Interviewer: The target is the bacterial UPF0251 protein SAMN05216234_1488.

Target sequence: MRRRGRRNRARNIEFEPETLCFKPCGRRGCLLDRVVLRYDEIESLRLADYEGLYQEEAAQRMNISRSTFSRIVTEARKKVTDAILNGKILMIKEVDDDSSSSNK

Starting binder: QPPANRPTARDRYIARILARSAKLTTRRLLKAAFPGQRFRVEVTVEPRREGKDVLFGWNIRIEPQ

This is the structural model for those sequences.
């Protein structure tokens, strides 16, 4: 059984966030739940939603399979939907889980 | 002018991407909930001065047509 791979407290980086946040107006941001968008998810939204490319072409631009692109963009759209419907902050972070999984 | 966390050009570009995605997402939700009705959806994003992060507030305005 692996001891690693738990995602509870592994964190090595302290408050050096290049963090971009989007929150609903009229709500206090410090108490809102957060949803994190990864950079590949933002790129998928850029290609599909902002540029309007079909998924096959968008996947080629990212050098991934079309099925992989579909998974990424579907998850990204679920996160945007969640933020809209449930009043969550969208956070864009370059570092994946170090601030939320390791330690601390 | 107060030297706070100011958005870079890249931050504003990402804000436009997300505003577009939010607009399309809202239109999809409205189409599912109110089939046959048409809506104008406007998403605005504006910088906010809160805390240490670069923060944008967004508003989604929905008007039936």
């Amino acid at each position: 059984m692996r001891r690693r791979g738990r995602r509870n407290r592994a964190r090595n980086i302290e408050f050096e966030p290049e963090t971009l946040c989007f929150k609903p107006c009229g709500r206090r941001g410090c108490l809102l739940d957060r949803v994190v968008l990864r950079y590949d998810e933002i790129e998928s939204l850029r290609l599909a939603d902002y540029e309007g490319l079909y998924q096959e072409e968008a996947a080629q631009r990212m050098n991934i399979s079309r099925s992989t692109f579909s998974r990424i963009v579907t998850e990204a759209r679920k996160k945007v939907t969640d933020a809209i419907l449930n009043g969550k902050i969208l956070m864009i972070k370059e570092v994946d889980d170090d601030s939320s999984s390791s330690n601390k | 002018q107060p030297p706070a966390n100011r958005p870079t050009a890249r931050d504003r570009y990402i804000a436009r991407i997300l505003a577009r995605s939010a607009k399309l997402t809202t239109r999809r939700l409205l189409k599912a909930a109110f089939p046959g009705q048409r809506f104008r959806v406007e998403v605005t994003v504006e910088p906010r001065r809160e805390g240490k992060d670069v923060l944008f507030g967004w508003n989604i305005r929905i008007e039936p047509q």

Designer: All structures and binding changes here are computed predictions, not measurements.

Interviewer: True or false: with Ile60Phe, the binder no longer binds as well as the starting design.

Designer: True, predicted binding is far weaker. This second-strand position touches the target's Ile84 with either side chain, but the binder shifts and its helix loses the target's Leu20 and Phe22. The ring may be too bulky. Only improvements are carried forward, so the start remains the best design so far.

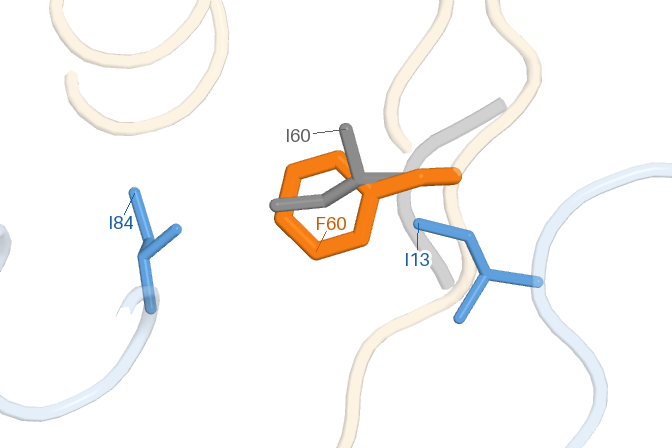
Ile60Phe with target Ile13 and Ile84; in close-ups, old side chains are gray, new ones orange and target residues blue. Dashes in these pictures mark polar contacts in a single prediction; a bond that most other predictions lack is treated as absent in the text.

Interviewer: How should the Arg10Ser, Asn59Gln mutant rank against the best design so far?

Designer: Below it, in the prediction. Helix residue Arg10 only grazes the target's Tyr39, and strand residue Asn59 rests on its Cys25. Neither replacement keeps a steady contact, and binder Arg28 loses its salt bridge to target Asp49. Either substitution could be responsible.

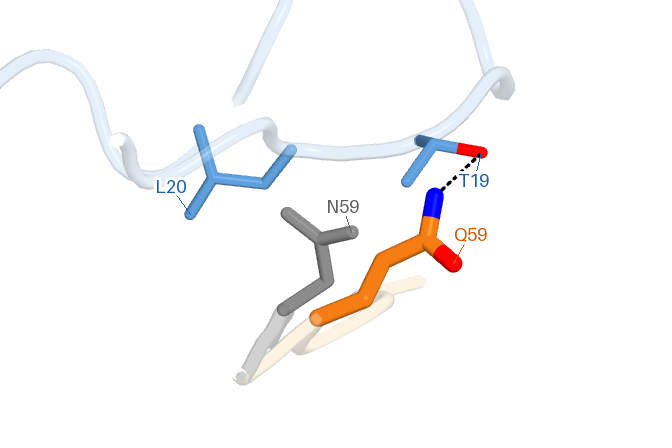
Asn59Gln with target Thr19 and Leu20.

Interviewer: Does Ile17Trp with Leu24Lys damage the interface?

Designer: Yes, predicted binding suffers badly, and the binder cannot be placed reliably. In the original helix, Ile17 nestles against the target's Leu45, Arg46 and Tyr50, and Leu24 against its Asp49. Tryptophan may overfill that space, but lysine's part cannot be separated.

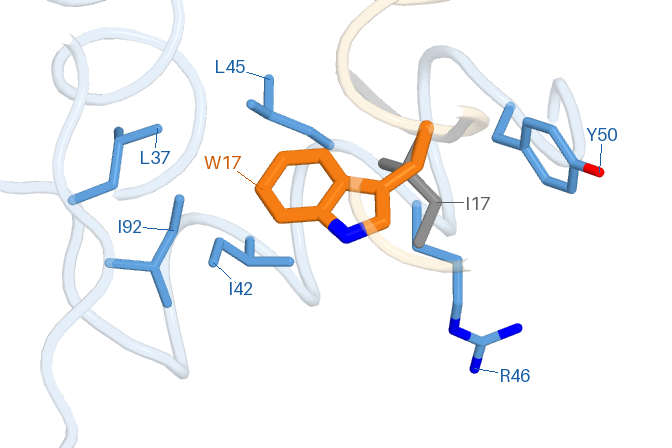
Ile17Trp with target Ile42, Leu45, Arg46 and Tyr50.

Interviewer: Do Thr26Trp and Arg28Ile, both in the helix, push affinity up or down?

Designer: Far down, as modelled. Tryptophan leans on the target's Ile84, which threonine only brushes. Isoleucine removes a positive charge near target Arg77, but also the salt bridge to target Asp49, and neighbouring helix contacts slip. Added bulk and lost charge are both plausible causes.

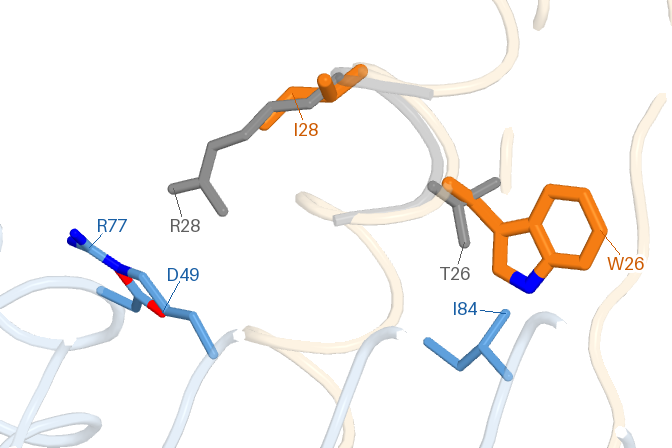
Thr26Trp and Arg28Ile with target Asp49, Arg77 and Ile84.

Interviewer: Would Ser21Thr with Phe56Ala tighten or loosen the grip?

Designer: Loosen it greatly, the prediction says. Threonine keeps the helix serine's hydrogen bond to target Asp49. On the strand, alanine gives up phenylalanine's packing against target Leu20 and Phe22, and the binder moves, bonding to the backbone of target Leu90. I suspect the missing ring, though this pair cannot prove it.

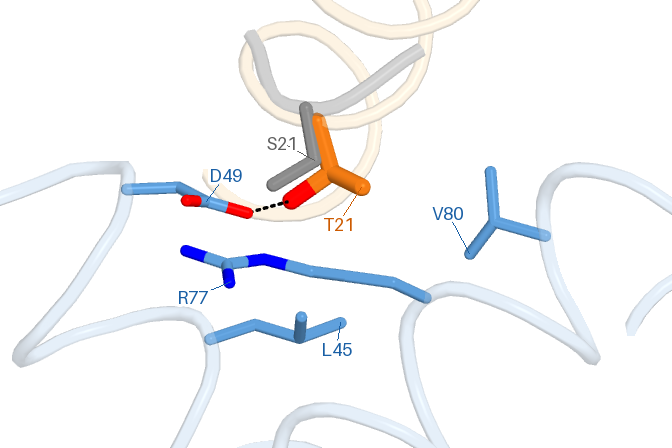
Ser21Thr with target Leu45, Asp49, Arg77 and Val80.

Interviewer: True or false: with Ala22Tyr and Leu29Met, the binder no longer binds as well.

Designer: False; it is predicted to bind about as well. Tyrosine reaches from the helix to the target's Val80, Ile84 and Leu90, where alanine makes little contact. Methionine keeps target Leu85 and trades Thr81 for Ile84. Losses elsewhere, including binder Arg28's salt bridge, may cancel the gains, and neither substitution is kept.

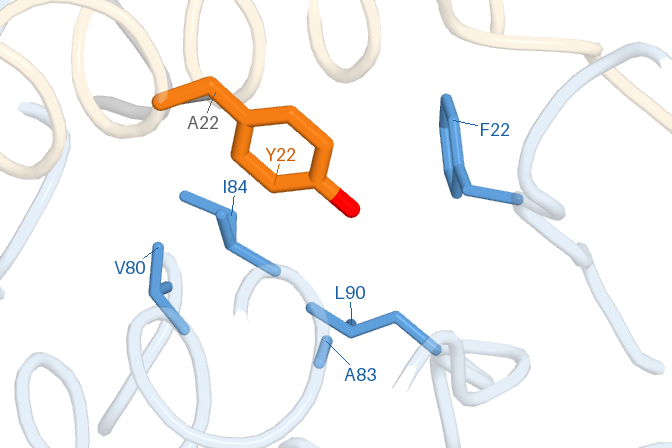
Ala22Tyr with target Val80, Ile84 and Leu90.

Interviewer: Where does Thr26Leu rank?

Designer: Below the best design so far, as computed. Leucine sits more firmly against the target's Ile84, but binder Thr25 loses target Val80 and the second strand sheds contacts. As with tryptophan, a larger side chain here may nudge its neighbours away.

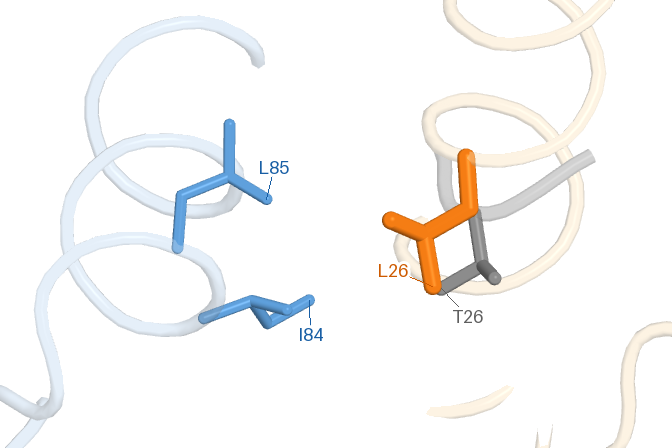
Thr26Leu with target Ile84 and Leu85.

Interviewer: Does Arg20Val with Ala22Trp harm the interface?

Designer: Yes, severely in the prediction, which finds no convincing placement. The substitutions shorten a helix side chain lying against target Tyr50 and greatly enlarge one beside target Val80 and Ile84. Tryptophan may not fit where tyrosine does, but that is a guess.

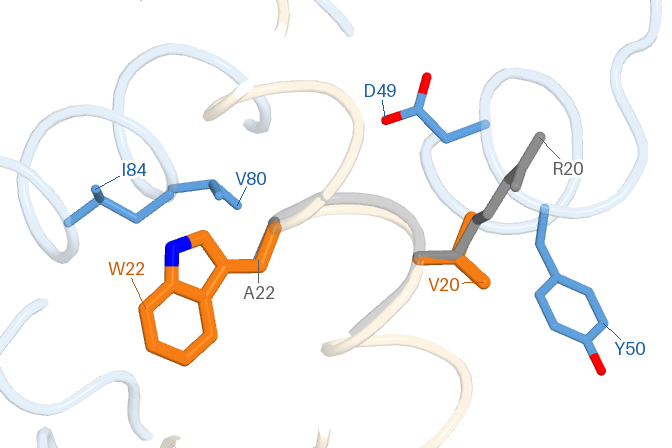
Arg20Val and Ala22Trp with target Asp49, Tyr50, Val80 and Ile84.

Interviewer: Does Trp58Ile move affinity up or down?

Designer: Down, as predicted. Tryptophan spreads from the second strand across the target's Lys23, Pro24, Ala83, Ile84 and Leu90. Isoleucine keeps the backbone hydrogen bonds to target Lys23 and Cys25 but loses that packing, so it seems too small in this arrangement.

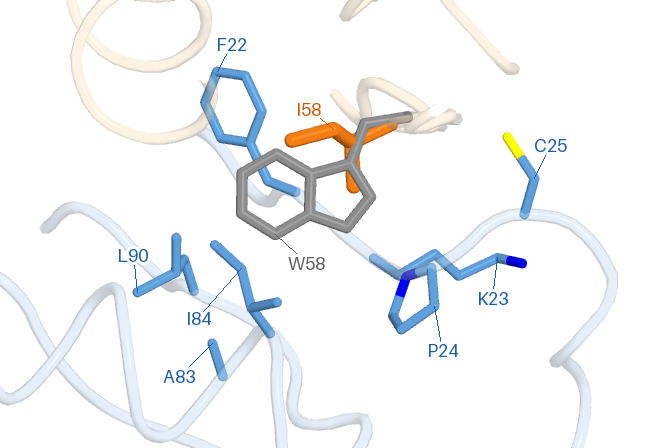
Trp58Ile with target Lys23, Pro24, Ala83, Ile84 and Leu90.

Interviewer: Would Asp53Tyr tighten or loosen the grip?

Designer: Neither, by the prediction. Aspartate, at the start of the second strand, touches the target's Thr19 and Cys21, while tyrosine only skims Thr19. Binder Arg10 gains a salt bridge to target Glu94. Aspartate looks dispensable, but with no net gain it stays.

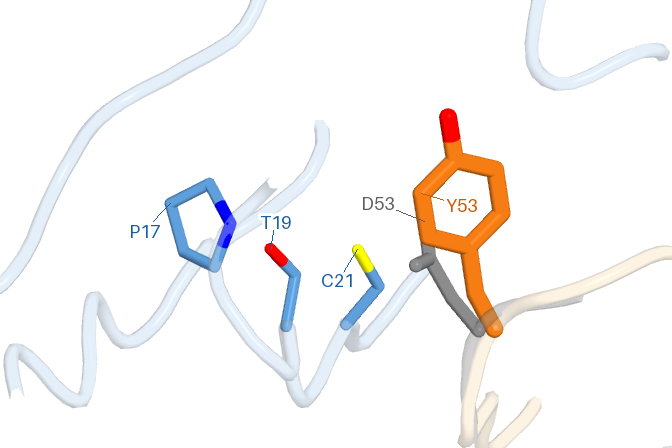
Asp53Tyr with target Pro17, Thr19 and Cys21.

Interviewer: True or false: with Arg10Ile and Ile14Glu, the binder no longer binds as well.

Designer: True, it is predicted to bind far less well. Position 10 still has no firm contact. Further along the helix, Ile14 touches target Leu20, whereas glutamate ends up against target Ile42 and Ile92 in a shifted complex. A charge among hydrophobic side chains is probably costly, though it is not tested alone.

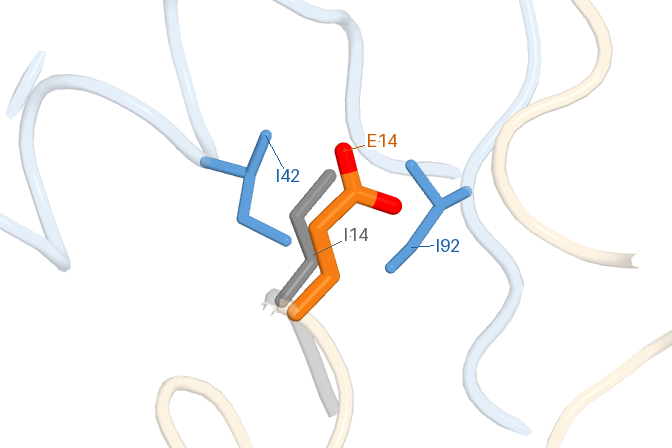
Ile14Glu with target Ile42 and Ile92.

Interviewer: How should Asp53Ala with Gly57Phe be ranked?

Designer: Above the reference in predicted binding, making this the best design so far. The second strand changes partners. Alanine meets the target's Met91 instead of Thr19 and Cys21, and phenylalanine covers its Ile89, where glycine only brushed Lys23 and Cys25. Binder Lys52 and Val54 form backbone hydrogen bonds with target Glu94 and Ile92, while the helix gives up target Leu20 and Phe22. Hydrophobic side chains plausibly suit this target strand. The credit is shared, and both substitutions go forward.

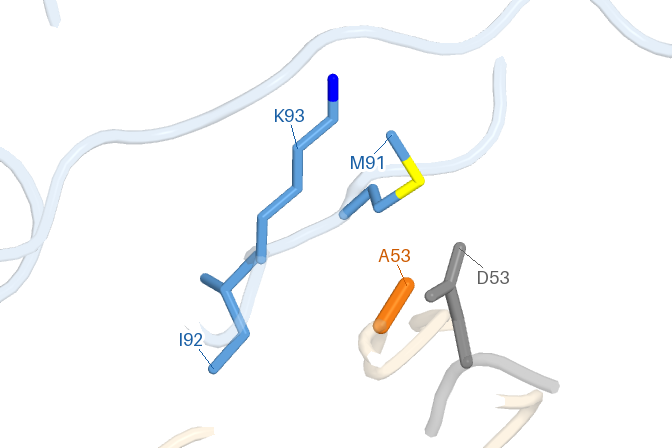
Asp53Ala with target Met91, Ile92 and Lys93.

Interviewer: On this new design, does Ile60Phe damage the interface?

Designer: Yes, predicted binding suffers. The ring retains isoleucine's contact with target Ile84 and adds target Leu20, so the contacts don't explain the drop. Isoleucine is preferred in both settings.

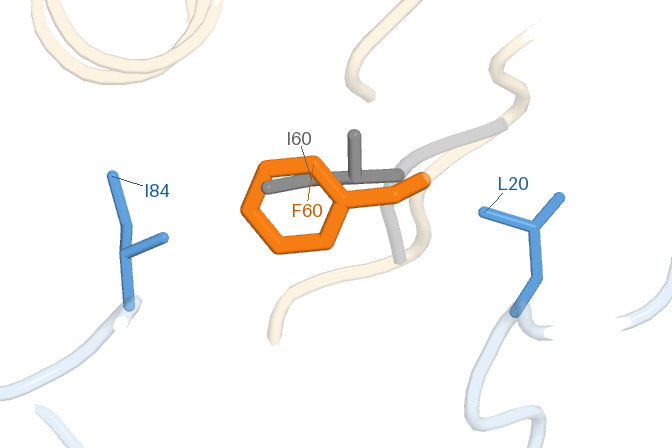
Ile60Phe with target Leu20 and Ile84.

Interviewer: And does Trp58Ile now push affinity up or down?

Designer: Up, as modelled, and it joins the best design so far. With the strand relocated, tryptophan lies against the target's Ala83, Ile84 and Gly87 and hydrogen bonds to the Lys88 backbone. Isoleucine swaps these for target Leu90, and binder Glu50 and Leu55 engage target Arg34, Glu50 through a salt bridge. A compact, strand-friendly residue may let this pairing settle. The same substitution can have opposite effects when its surroundings change.

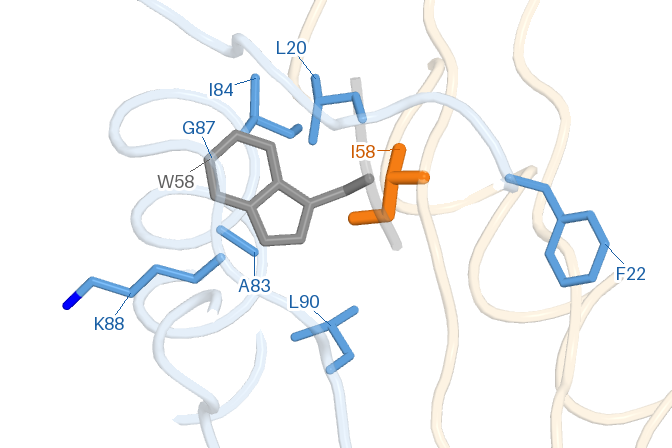
Trp58Ile with target Ala83, Ile84, Gly87, Lys88 and Leu90.

Interviewer: Would Ile17Arg tighten or loosen the grip?

Designer: Loosen it sharply, with no dependable complex predicted. Isoleucine fits against the target's Leu45, Arg46 and Tyr50, where arginine would bring length and a like charge beside Arg46. Together with the tryptophan mutant, this suggests a snug hydrophobic site.

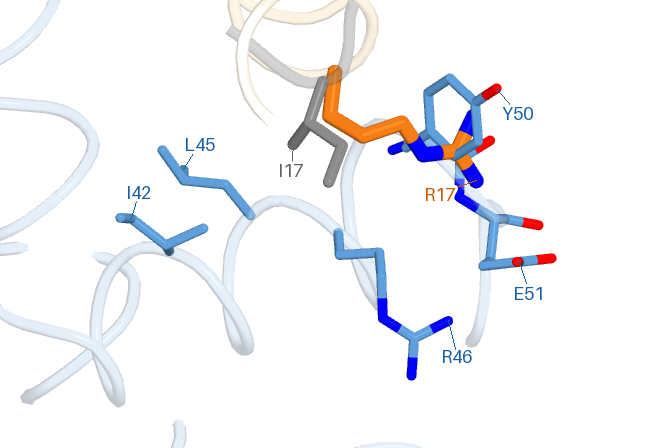
Ile17Arg with target Leu45, Arg46 and Tyr50.

Interviewer: True or false: with Val54Leu and Ile58Leu, the binder no longer binds as well.

Designer: False; predicted binding is about the same. Leu54 keeps valine's packing and backbone bond with target Ile92, and Leu58 keeps target Leu90 while adding Ala83. These strand positions seem to tolerate similar aliphatic residues, but the pair is not adopted.

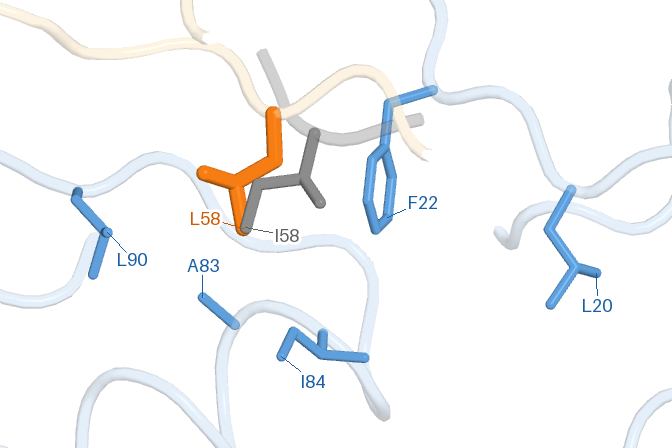
Ile58Leu with target Ala83, Ile84 and Leu90.

Interviewer: Where does the Arg20Val, Asn59Tyr mutant rank?

Designer: Level with the best design so far in the prediction, so it is not kept. Valine touches target Tyr50 as arginine does, and tyrosine reaches target Pro24, where asparagine has no lasting contact. This casts more suspicion on Ala22Trp in the earlier pair, although the background differs.

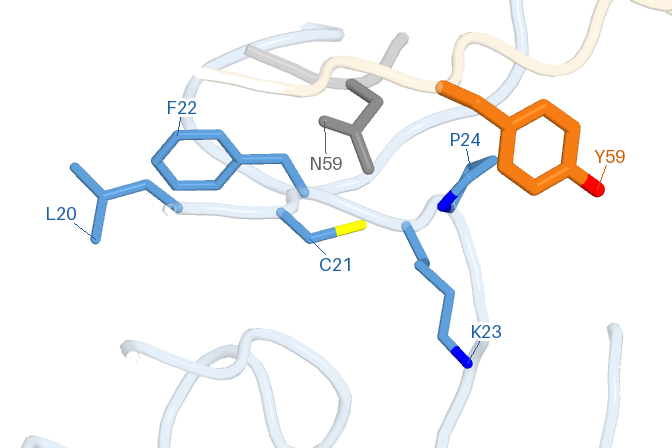
Asn59Tyr with target Phe22, Lys23 and Pro24.

Interviewer: Does Glu46Arg hurt the interface?

Designer: No, predicted binding holds. Neither side chain at this first-strand position touches the target consistently, which may be why reversing the charge matters little. Glutamate stays.

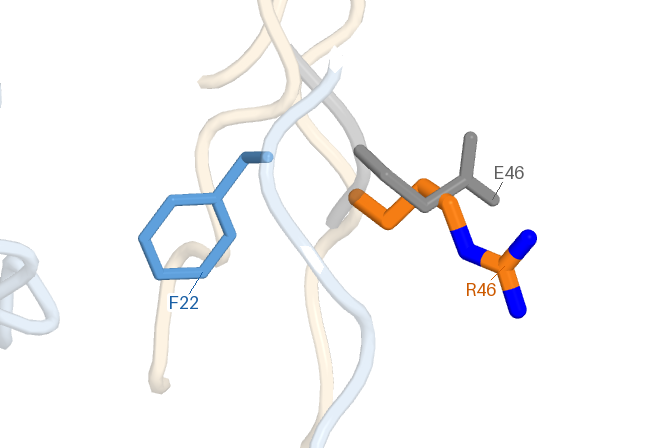
Glu46Arg with target Phe22.

Interviewer: Does Asn59Trp send affinity up or down?

Designer: Far down, as computed. Neither residue makes a steady contact, yet the binder shifts. Its Leu18 moves from target Leu90 to Ile92, and its Arg49 and Glu50 lose their salt bridges to target Glu94 and Arg34. The local contacts don't say why, and size alone is doubtful given the tyrosine mutant.

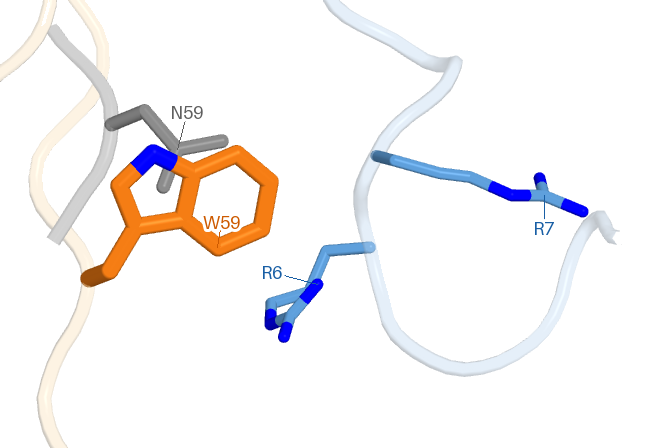
Asn59Trp with target Arg6 and Arg7.

Interviewer: Which design is best overall?

Designer: The one carrying Asp53Ala, Gly57Phe and Trp58Ile. It is predicted to bind far better than the start, with a confidently modelled interface.

Final binder: QPPANRPTARDRYIARILARSAKLTTRRLLKAAFPGQRFRVEVTVEPRREGKAVLFFINIRIEPQ

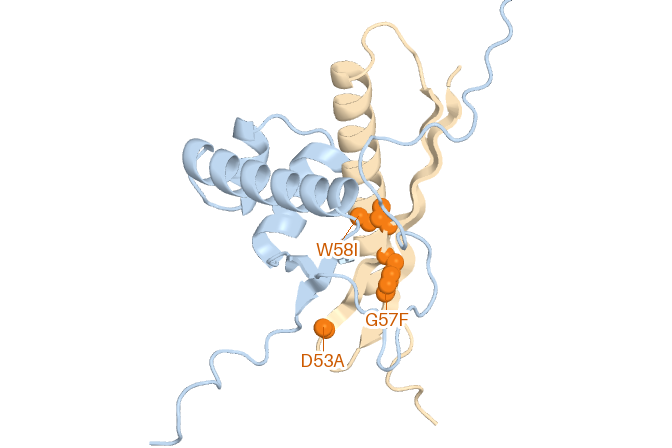
The final complex, with the target pale blue, the binder pale orange and side chains that differ from the start as orange spheres.

Interviewer: What does this target want from a binder?

Designer: The predictions favor a helix against the target's helices and a strand paired with its Ile89 to Glu94 stretch. On the binder's helix, they favor compact hydrophobic residues: Ile17 against target Leu45, Arg46 and Tyr50, Ile14 against Ile42, and Leu18 against Leu37 and Leu90. Binder Ser21 supplies a hydrogen bond to target Asp49.

On the binder's strand, they favor a hydrophobic run. Ala53 meets target Met91, Val54 and Phe56 pair with target Ile92 and Leu90, and Phe57 covers target Ile89. Position 58 suits a mid-sized aliphatic residue once that pairing forms. Nearby, binder Arg49, Glu50 and Lys52 complement target Glu94, Arg34 and Asp96, though their contributions are untested.

The predictions argue against arginine at binder position 17, leucine at 26, tryptophan at 59 and phenylalanine at 60. Less certainly, because they appear only in pairs, they also disfavor tryptophan at 17, 22 or 26, glutamate at 14 and alanine at 56.